# A nanobody against a bacterial nucleotidyltransferase domain

The starting design is a nanobody that rests its three CDR loops and part of its framework against a bacterial nucleotidyltransferase domain-containing protein. All structures and binding outcomes described here are computed predictions, not measurements.

Target sequence: MNIAKSKIKRRKSSVFRYKVIRKIRERISEYRPDKVYLFGSYARGEADELSDIDLVVIKETGEAFFDRIRHILKILDLNRAVDVLVYTPLEFQEMLQRENAFAEMILEEGILIYGR

Starting nanobody: QVQLVESGGGSVQAGGSLRLSCAASGVISILNHMGWFRQAPGKQREFVAAIHLRPGPPYYADSVKGRFTITRDNAKNTMYLQMDSLKPEDTAVYYCNAVRITSSSEMVDYWGQGTQVTVSS

Co-folded model of the target and the binder:
């Protein structure tokens, strides 16, 4: 295993040491998303107790943009600032096809905390 | 403690263009998103476009995709909506919106007073 892949595997393992990440994983299962990615300071191993939690959720849905966010925040019910974006699988695939820098960052640096 | 002031509304013939501005002031660093909604007479307020104030691409309602472009000038704390290929159906009061997600995961909305856009045939 090369060094870059080993670092990614260790970061995935270490994020589950955070109680809040385990709670998100447990609660988000009720929503039945396809995937949930963690990014930002938690994914980089730079988070502290004051850090925002940054999520991208992939879920087939007909809800309007902000309604998706409200729905997730209600399900998670956290006493933390959570910055979440919700895309359908098609929306996220179209972003990747257009080489959107944010979508590419999620695939390269994001940590899959839910789904396959 | 966020104030939003829209400008740039007016009257235009179908096929024309307008550019709306939304100047934000106050504690802007707490905001997660900014965007535009619109309300035509007798209809409910509807989503038009949003921009994430952290990483993330703009998002558009299907009815405006390809015709409207949302951008932000960080130095001026101003958001813009470039509206091209305007149709009479775009006639509405356009509202600037900002969203904060609190430390208790509640969404708090801030609204401007609105600016009228009228598109005639």
């Amino acid at each position: 295993m090369n060094i870059a892949k080993s670092k990614i595997k260790r970061r995935k393992s270490s994020v589950f040491r955070y109680k809040v990440i385990r709670k998100i994983r447990e609660r988000i299962s009720e929503y039945r998303p396809d995937k949930v990615y963690l990014f930002g300071s938690y994914a980089r191993g730079e988070a502290d107790e004051l850090s925002d939690i940054d999520l991208v959720v992939i879920k087939e849905t007909g809800e309007a943009f902000f309604d998706r966010i409200r729905h997730i925040l209600k399900i998670l019910d956290l006493n933390r600032a959570v910055d979440v974006l919700v895309y359908t699988p098609l929306e996220f695939q179209e972003m990747l096809q257009r080489e959107n820098a944010f979508a590419e960052m999620i695939l390269e640096e994001g940590i899959l905390i839910y789904g396959r | 403690q966020v104030q939003l002031v829209e400008s740039g509304g007016g009257s235009v013939q179908a096929g024309g263009s307008l550019r709306l501005s939304c100047a934000a002031s106050g504690v802007i660093s707490i905001l997660n998103h900014m965007g535009w909604f619109r309300q035509a007479p007798g209809k409910q307020r509807e989503f038009v476009a949003a921009i994430h104030l952290r990483p993330g691409p703009p998002y558009y309602a299907d009815s405006v995709k390809g015709r409207f472009t949302i951008t932000r000038d960080n130095a001026k704390n101003t958001m813009y909506l470039q509206m091209d290929s305007l149709k009479p159906e775009d006639t509405a009061v356009y509202y600037c919106n900002a969203v904060r997600i609190t430390s208790s995961s509640e969404m708090v909305d801030y609204w401007g007073q609105g600016t009228q856009v009228t598109v005639s045939s």

Numbering is sequential along each chain, with no antibody scheme applied. Binder residues H33, F37, F47, A50, V99, I101 and M107 cover a hydrophobic helical face formed by target F65, F66, I69 and L73, while binder D109 pairs with target R70. In CDR2, H52 and R54 meet the target's acidic patch of D52, D54 and D83, and Y59 hydrogen-bonds to target R68 and E91. In CDR3, S103 and S105 bond to the target's backbone around L78 and R80.

Each trial mutates the current lead, the best design up to that point.

## The helical face

What happens with A50W/S104G? The pair is computed to be highly unfavorable and is dropped. Binder A50 fits against target F65 and F66, whereas S104 only skims the target loop from L78 to R80. The mutant cannot be placed reliably on the target. Tryptophan may be too large for the space alanine occupies, though glycine could also loosen CDR3.

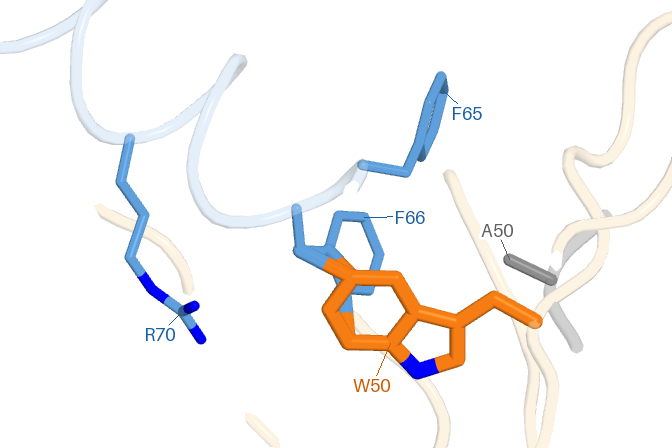
A50W beside target F65, F66 and R70, with the old side chain in gray, the new one in orange and target residues in blue. Dashes in these pictures mark polar contacts in a single prediction; a bond that most other predictions lack is treated as absent in the text.

How does Y59V/M107F fare? It is expected to be a weaker binder, so the starting design stays. Binder F107 meets the same target residues as the methionine: F66, I69, R70 and L73. V59 still touches target F65 but loses the hydrogen bonds to R68 and E91, and binder F47 loses contact with target F66. The missing bonds are a plausible cost, although the stiffer side chain at 107 may contribute.

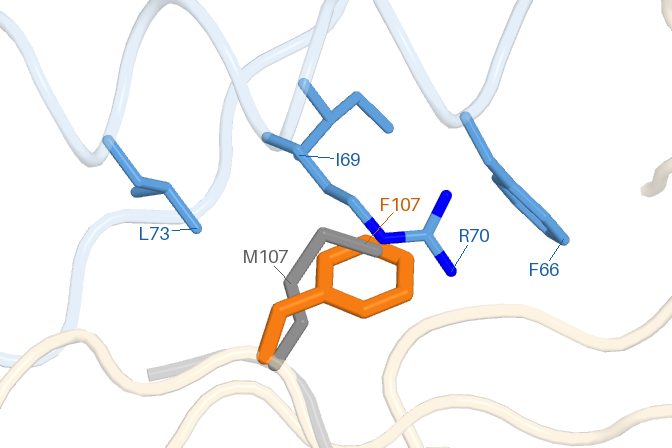
M107F beside target F66, I69, R70 and L73.

What does Y59V/S104T do? It is predicted to destabilize the complex and is not kept. Binder T104, like the serine, hardly engages the target, and V59 again retains only target F65. Y59V is common to this trial and the previous one, which suggests that valine is too short and nonpolar to replace tyrosine's reach toward target R68 and E91.

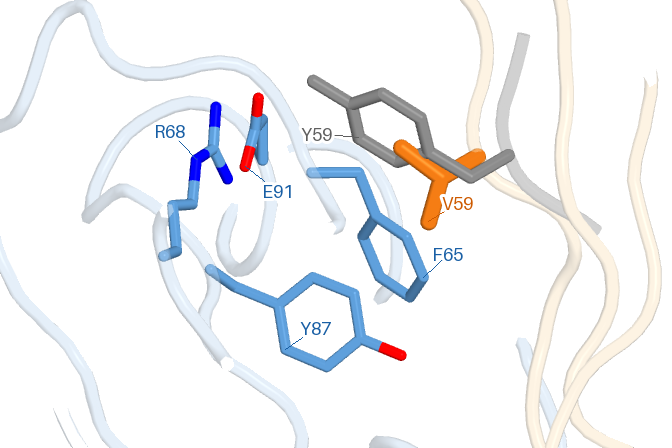
Y59V among target F65, R68, Y87 and E91.

## The CDR3 tip and the target loop

What is the effect of I30R/S104R? The pair is computed to be favorable and becomes the current lead. The contacts do not explain why: binder position 30 has no lasting partner before or after, and R104 only brushes target L78, N79 and R80, as serine did. Neither arginine can be credited alone.

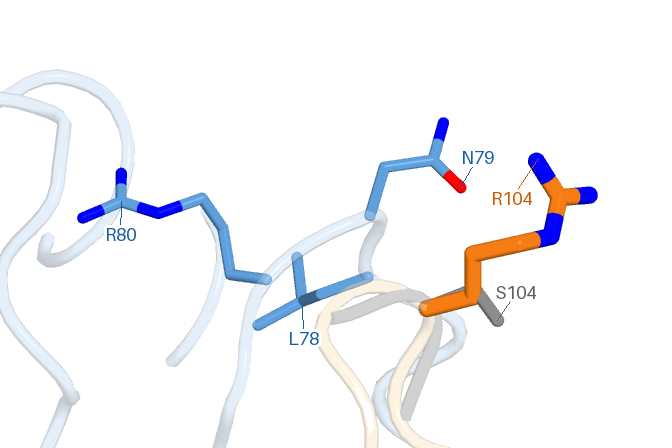
S104R near target L78, N79 and R80.

How does R104Q/S105A compare? It is expected to be a weaker binder than the current lead and is set aside. Binder S105 hydrogen-bonds to the backbone of target L78 and R80. Alanine, lacking a hydroxyl, only grazes this region, and the main-chain bond to R80 disappears too. Q104 stays peripheral, so losing those bonds with nothing in return may be the cause.

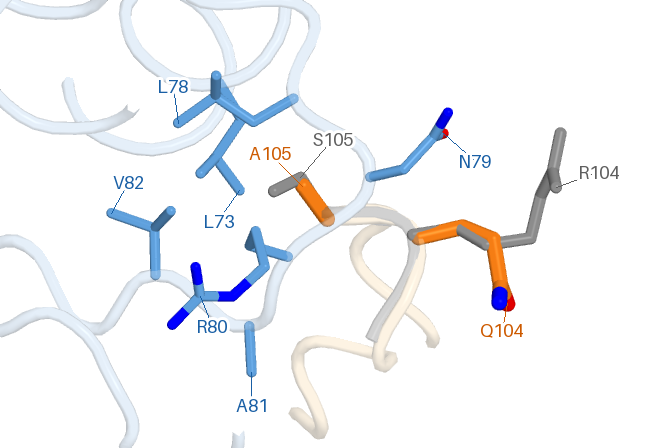
S105A and R104Q near target L73 and the stretch from L78 to V82.

What comes of H52N/S105I? These mutations are predicted to destabilize the complex and are dropped. Binder I105 exchanges serine's hydrogen bonds for nonpolar contact with target L73, L78 and V82. N52 keeps target L85 but loses histidine's bond to D83. Binder N32 gains a bond to that aspartate, while R54 settles against it and loses its salt bridge to target D54. Either mutation could be responsible.

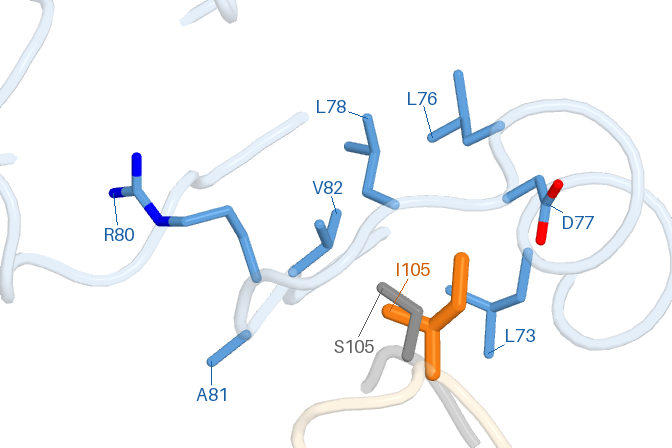
S105I with target L73, L76, L78, R80 and V82.

And R104K/S105I? This pair is computed to be unfavorable, leaving the current lead in place. Binder I105 makes the same exchange, and K104 preserves the positive charge while scarcely reaching target L78. The repeat suggests that isoleucine's packing does not repay the lost hydrogen bonds, though S105I is never tested alone.

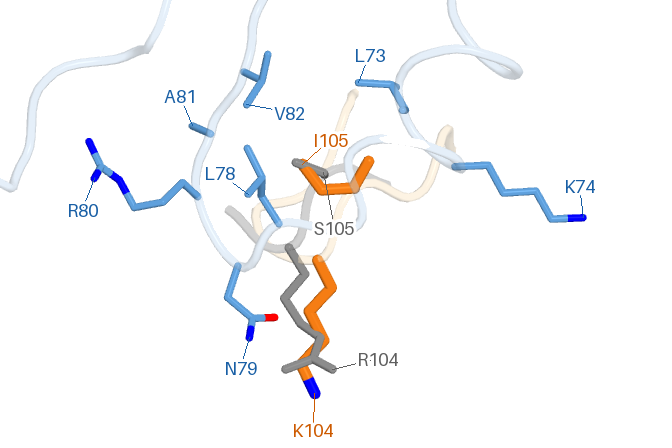
S105I and R104K near target L73, L78, N79, R80 and V82.

Where does T102I/R104Q lead? It is expected to be a much weaker binder and is discarded. Binder position 102 remains at the fringe of target R80 and A81. Q104 gains a main-chain hydrogen bond to target L78, and binder S105 gains contact with target L73. These contacts do not account for so large a decline.

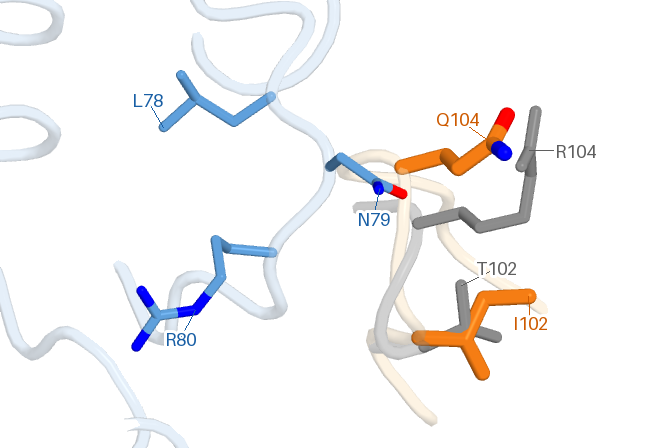
R104Q and T102I beside target L78, N79 and R80.

What about G56I/S105Y? The pair is predicted to destabilize the complex and is not carried forward. Binder I56 rests against target L85 and F102, which glycine hardly reached. Y105 lies along target L73, K74 and D77 and hydrogen-bonds to D77, but gives up serine's bonds to the loop. Binder R54 also loses its salt bridge to target D52. These polar losses may outweigh the added packing.

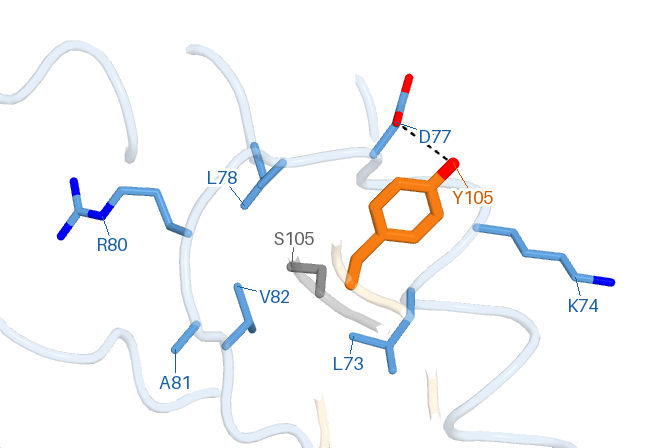
S105Y with target L73, K74, D77, L78 and R80.

## CDR2 and the flanks of the helix

How does the complex respond to H52R/Y59R? The pair is computed to be roughly neutral, and the current lead stays. Binder R52 replaces a hydrogen bond to target D83 with salt bridges to D54 and D83, keeping L85. R59 touches target F65 and Y87 and pairs with E91, but brings positive charge close to R68, formerly tyrosine's hydrogen-bond partner. That repulsion may offset the new attractions.

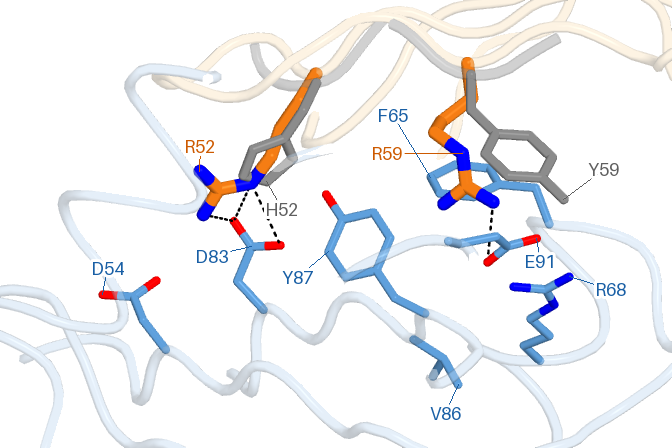
Y59R and H52R among target D54, F65, R68, D83, Y87 and E91.

What follows from P55Y/S105L? It is predicted to stabilize the complex and joins I30R/S104R in the current lead. Binder Y55 keeps proline's contact with target F102 and adds F39. L105 gives up serine's hydrogen bonds and nestles against target L73, L76, D77, L78 and V82. Binder N32 gains a bond to target D83, while R54 loses its bridges to target D52 and D54, and P57 leaves target F102.

Leucine branches farther from the backbone than isoleucine and also reaches target L76 and D77, so it may fit this hollow better. The gain could equally come from the aromatic contacts of Y55.

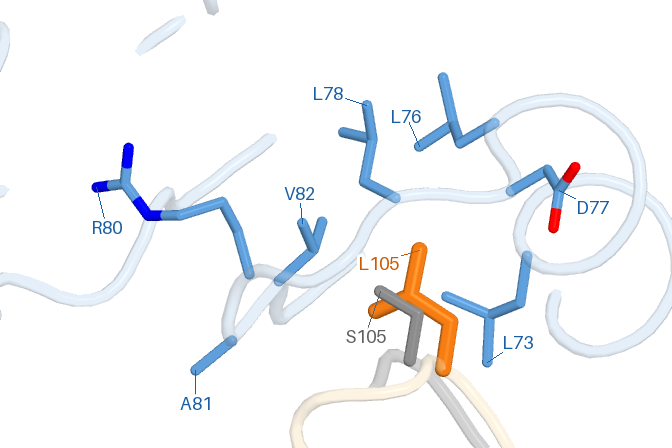
S105L with target L73, L76, D77, L78, R80 and V82.

How does R104F/M107Y turn out? It is expected to be a weaker binder and is dropped. Binder F104 makes firmer contact with target N79, and Y107 retains methionine's target partners F66, I69, R70 and L73. The contacts show no obvious loss. Removing the charge at 104 may matter, or flexible methionine may suit the helix better than a ring, as the M107F trial also hints.

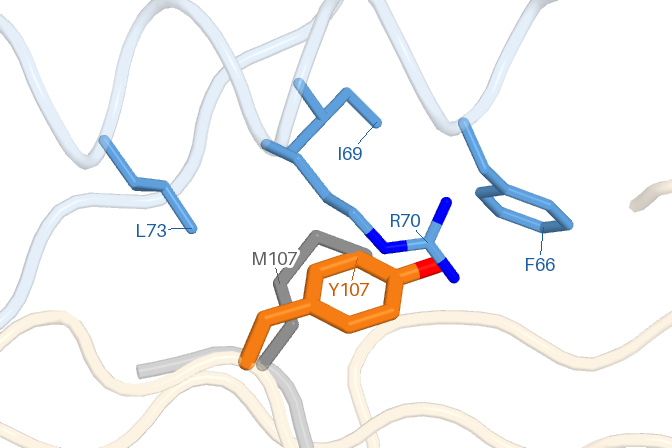
M107Y against target F66, I69, R70 and L73.

What does H33F/S103P bring? It is computed to be favorable, and both mutations enter the current lead. Binder H33 touches target F65 and F66 in the preceding lead, and F33 extends this to I69 and L85. A nonpolar ring plausibly suits these hydrophobic neighbors better than histidine does. P103 keeps the main-chain bond to target R80 and may stiffen CDR3, so either mutation could help.

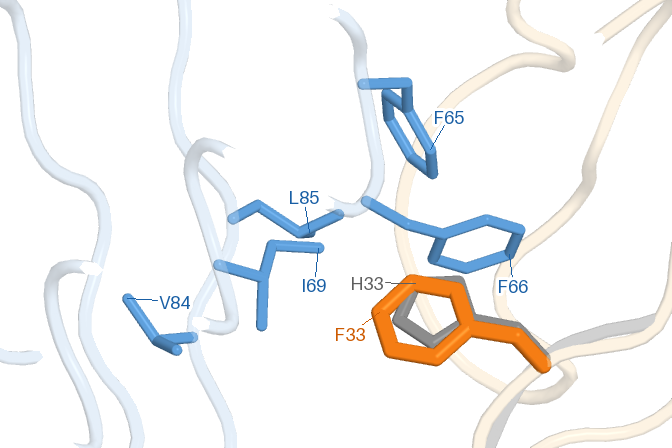
H33F among target F65, F66, I69, V84 and L85.

## The charged edges

What results from R54K/G56Y? Predicted binding is about unchanged, and the pair is not adopted. Binder K54 loses arginine's salt bridge to target D83, and Y56 finds no stable partner where glycine grazed target Y87 and F102. Binder Y55 gains a hydrogen bond to target D54, N32 loses its bond to target D83, and P57 shifts from target M95 and N100 to F102. The gains and losses may cancel.

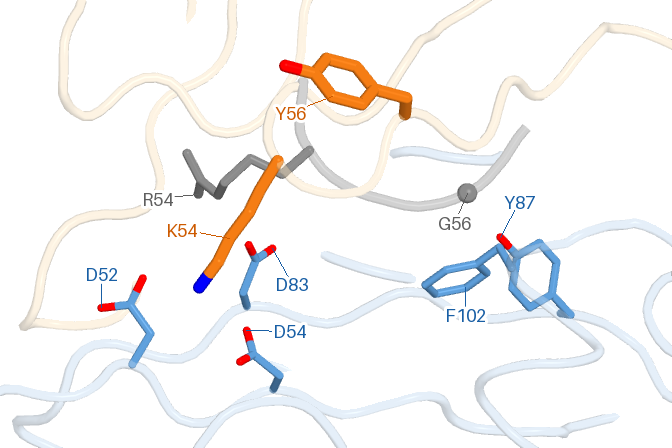
R54K and G56Y near target D52, D54, D83, Y87 and F102.

How does P103R/M107R perform? It is predicted to destabilize the complex, so the current lead stands. Binder R103 preserves the main-chain bond to target R80 but puts a like charge beside it. R107 keeps target F66 and loses I69, R70 and L73. Both repulsion and reduced hydrophobic cover are plausible causes.

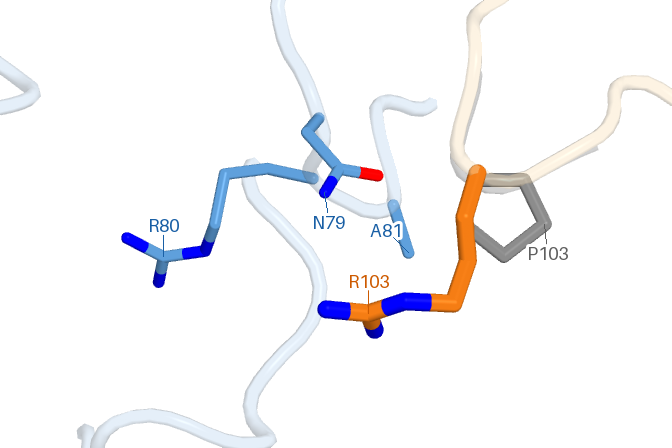
P103R beside target N79, R80 and A81.

What happens with P57E/D109Q? The pair is computed to be about neutral and is not kept. Binder E57 retains target M95, adds F102 and hydrogen-bonds to N100, whereas Q109 loses the salt bridge to target R70. Binder R54 regains its bridge to target D54, but N32 loses target D83 and M107 loses target L73. Gains around CDR2 may balance the losses elsewhere.

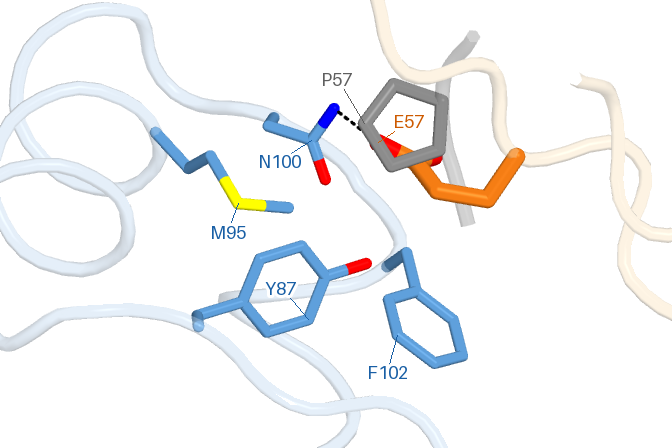
P57E with target Y87, M95, N100 and F102.

## The whole interface

The best design overall carries I30R/H33F/P55Y/S103P/S104R/S105L. It is expected to be a much stronger binder than the starting design, and its interface is predicted with confidence.

Final nanobody: QVQLVESGGGSVQAGGSLRLSCAASGVISRLNFMGWFRQAPGKQREFVAAIHLRYGPPYYADSVKGRFTITRDNAKNTMYLQMDSLKPEDTAVYYCNAVRITPRLEMVDYWGQGTQVTVSS

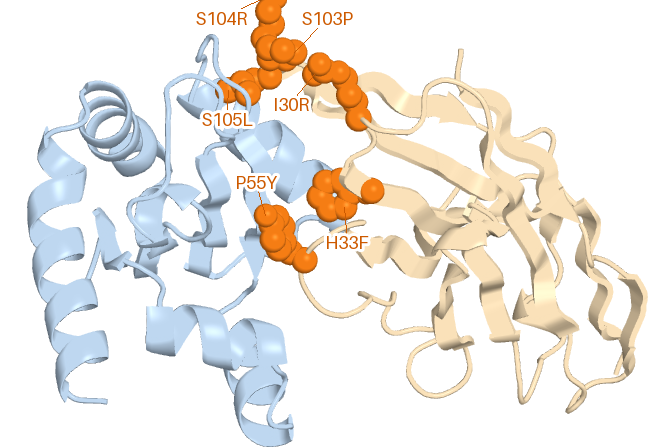
The final complex, with the target in pale blue, the binder in pale orange and side chains that differ from the start as orange spheres.

What does this target want from a binder? The predictions favor hydrophobic cover over target F65, F66, I69 and L73, supplied by binder F33, F37, F47, V99 and I101, a small residue at 50 and a flexible methionine at 107. They also favor an aromatic at 55, toward target F39 and F102, together with leucine at 105.

Around this core, the favored design has hydrogen-bond donors or positive charge at binder 32, 52 and 54 facing target D83, and tyrosine at 59 reaching target R68 and E91. Its P103 backbone bonds to target R80, and D109 pairs with target R70, though that bridge appears expendable alongside P57E. Arginines at 30 and 104 are favored as a pair, for reasons the contacts do not reveal.

Because mutations come in pairs, advice on single positions is an inference. The predictions disfavor designs with tryptophan at 50, valine at 59, isoleucine at 102, arginine at 103, replacements for R104, alanine, isoleucine or tyrosine at 105, or an aromatic ring or arginine at 107.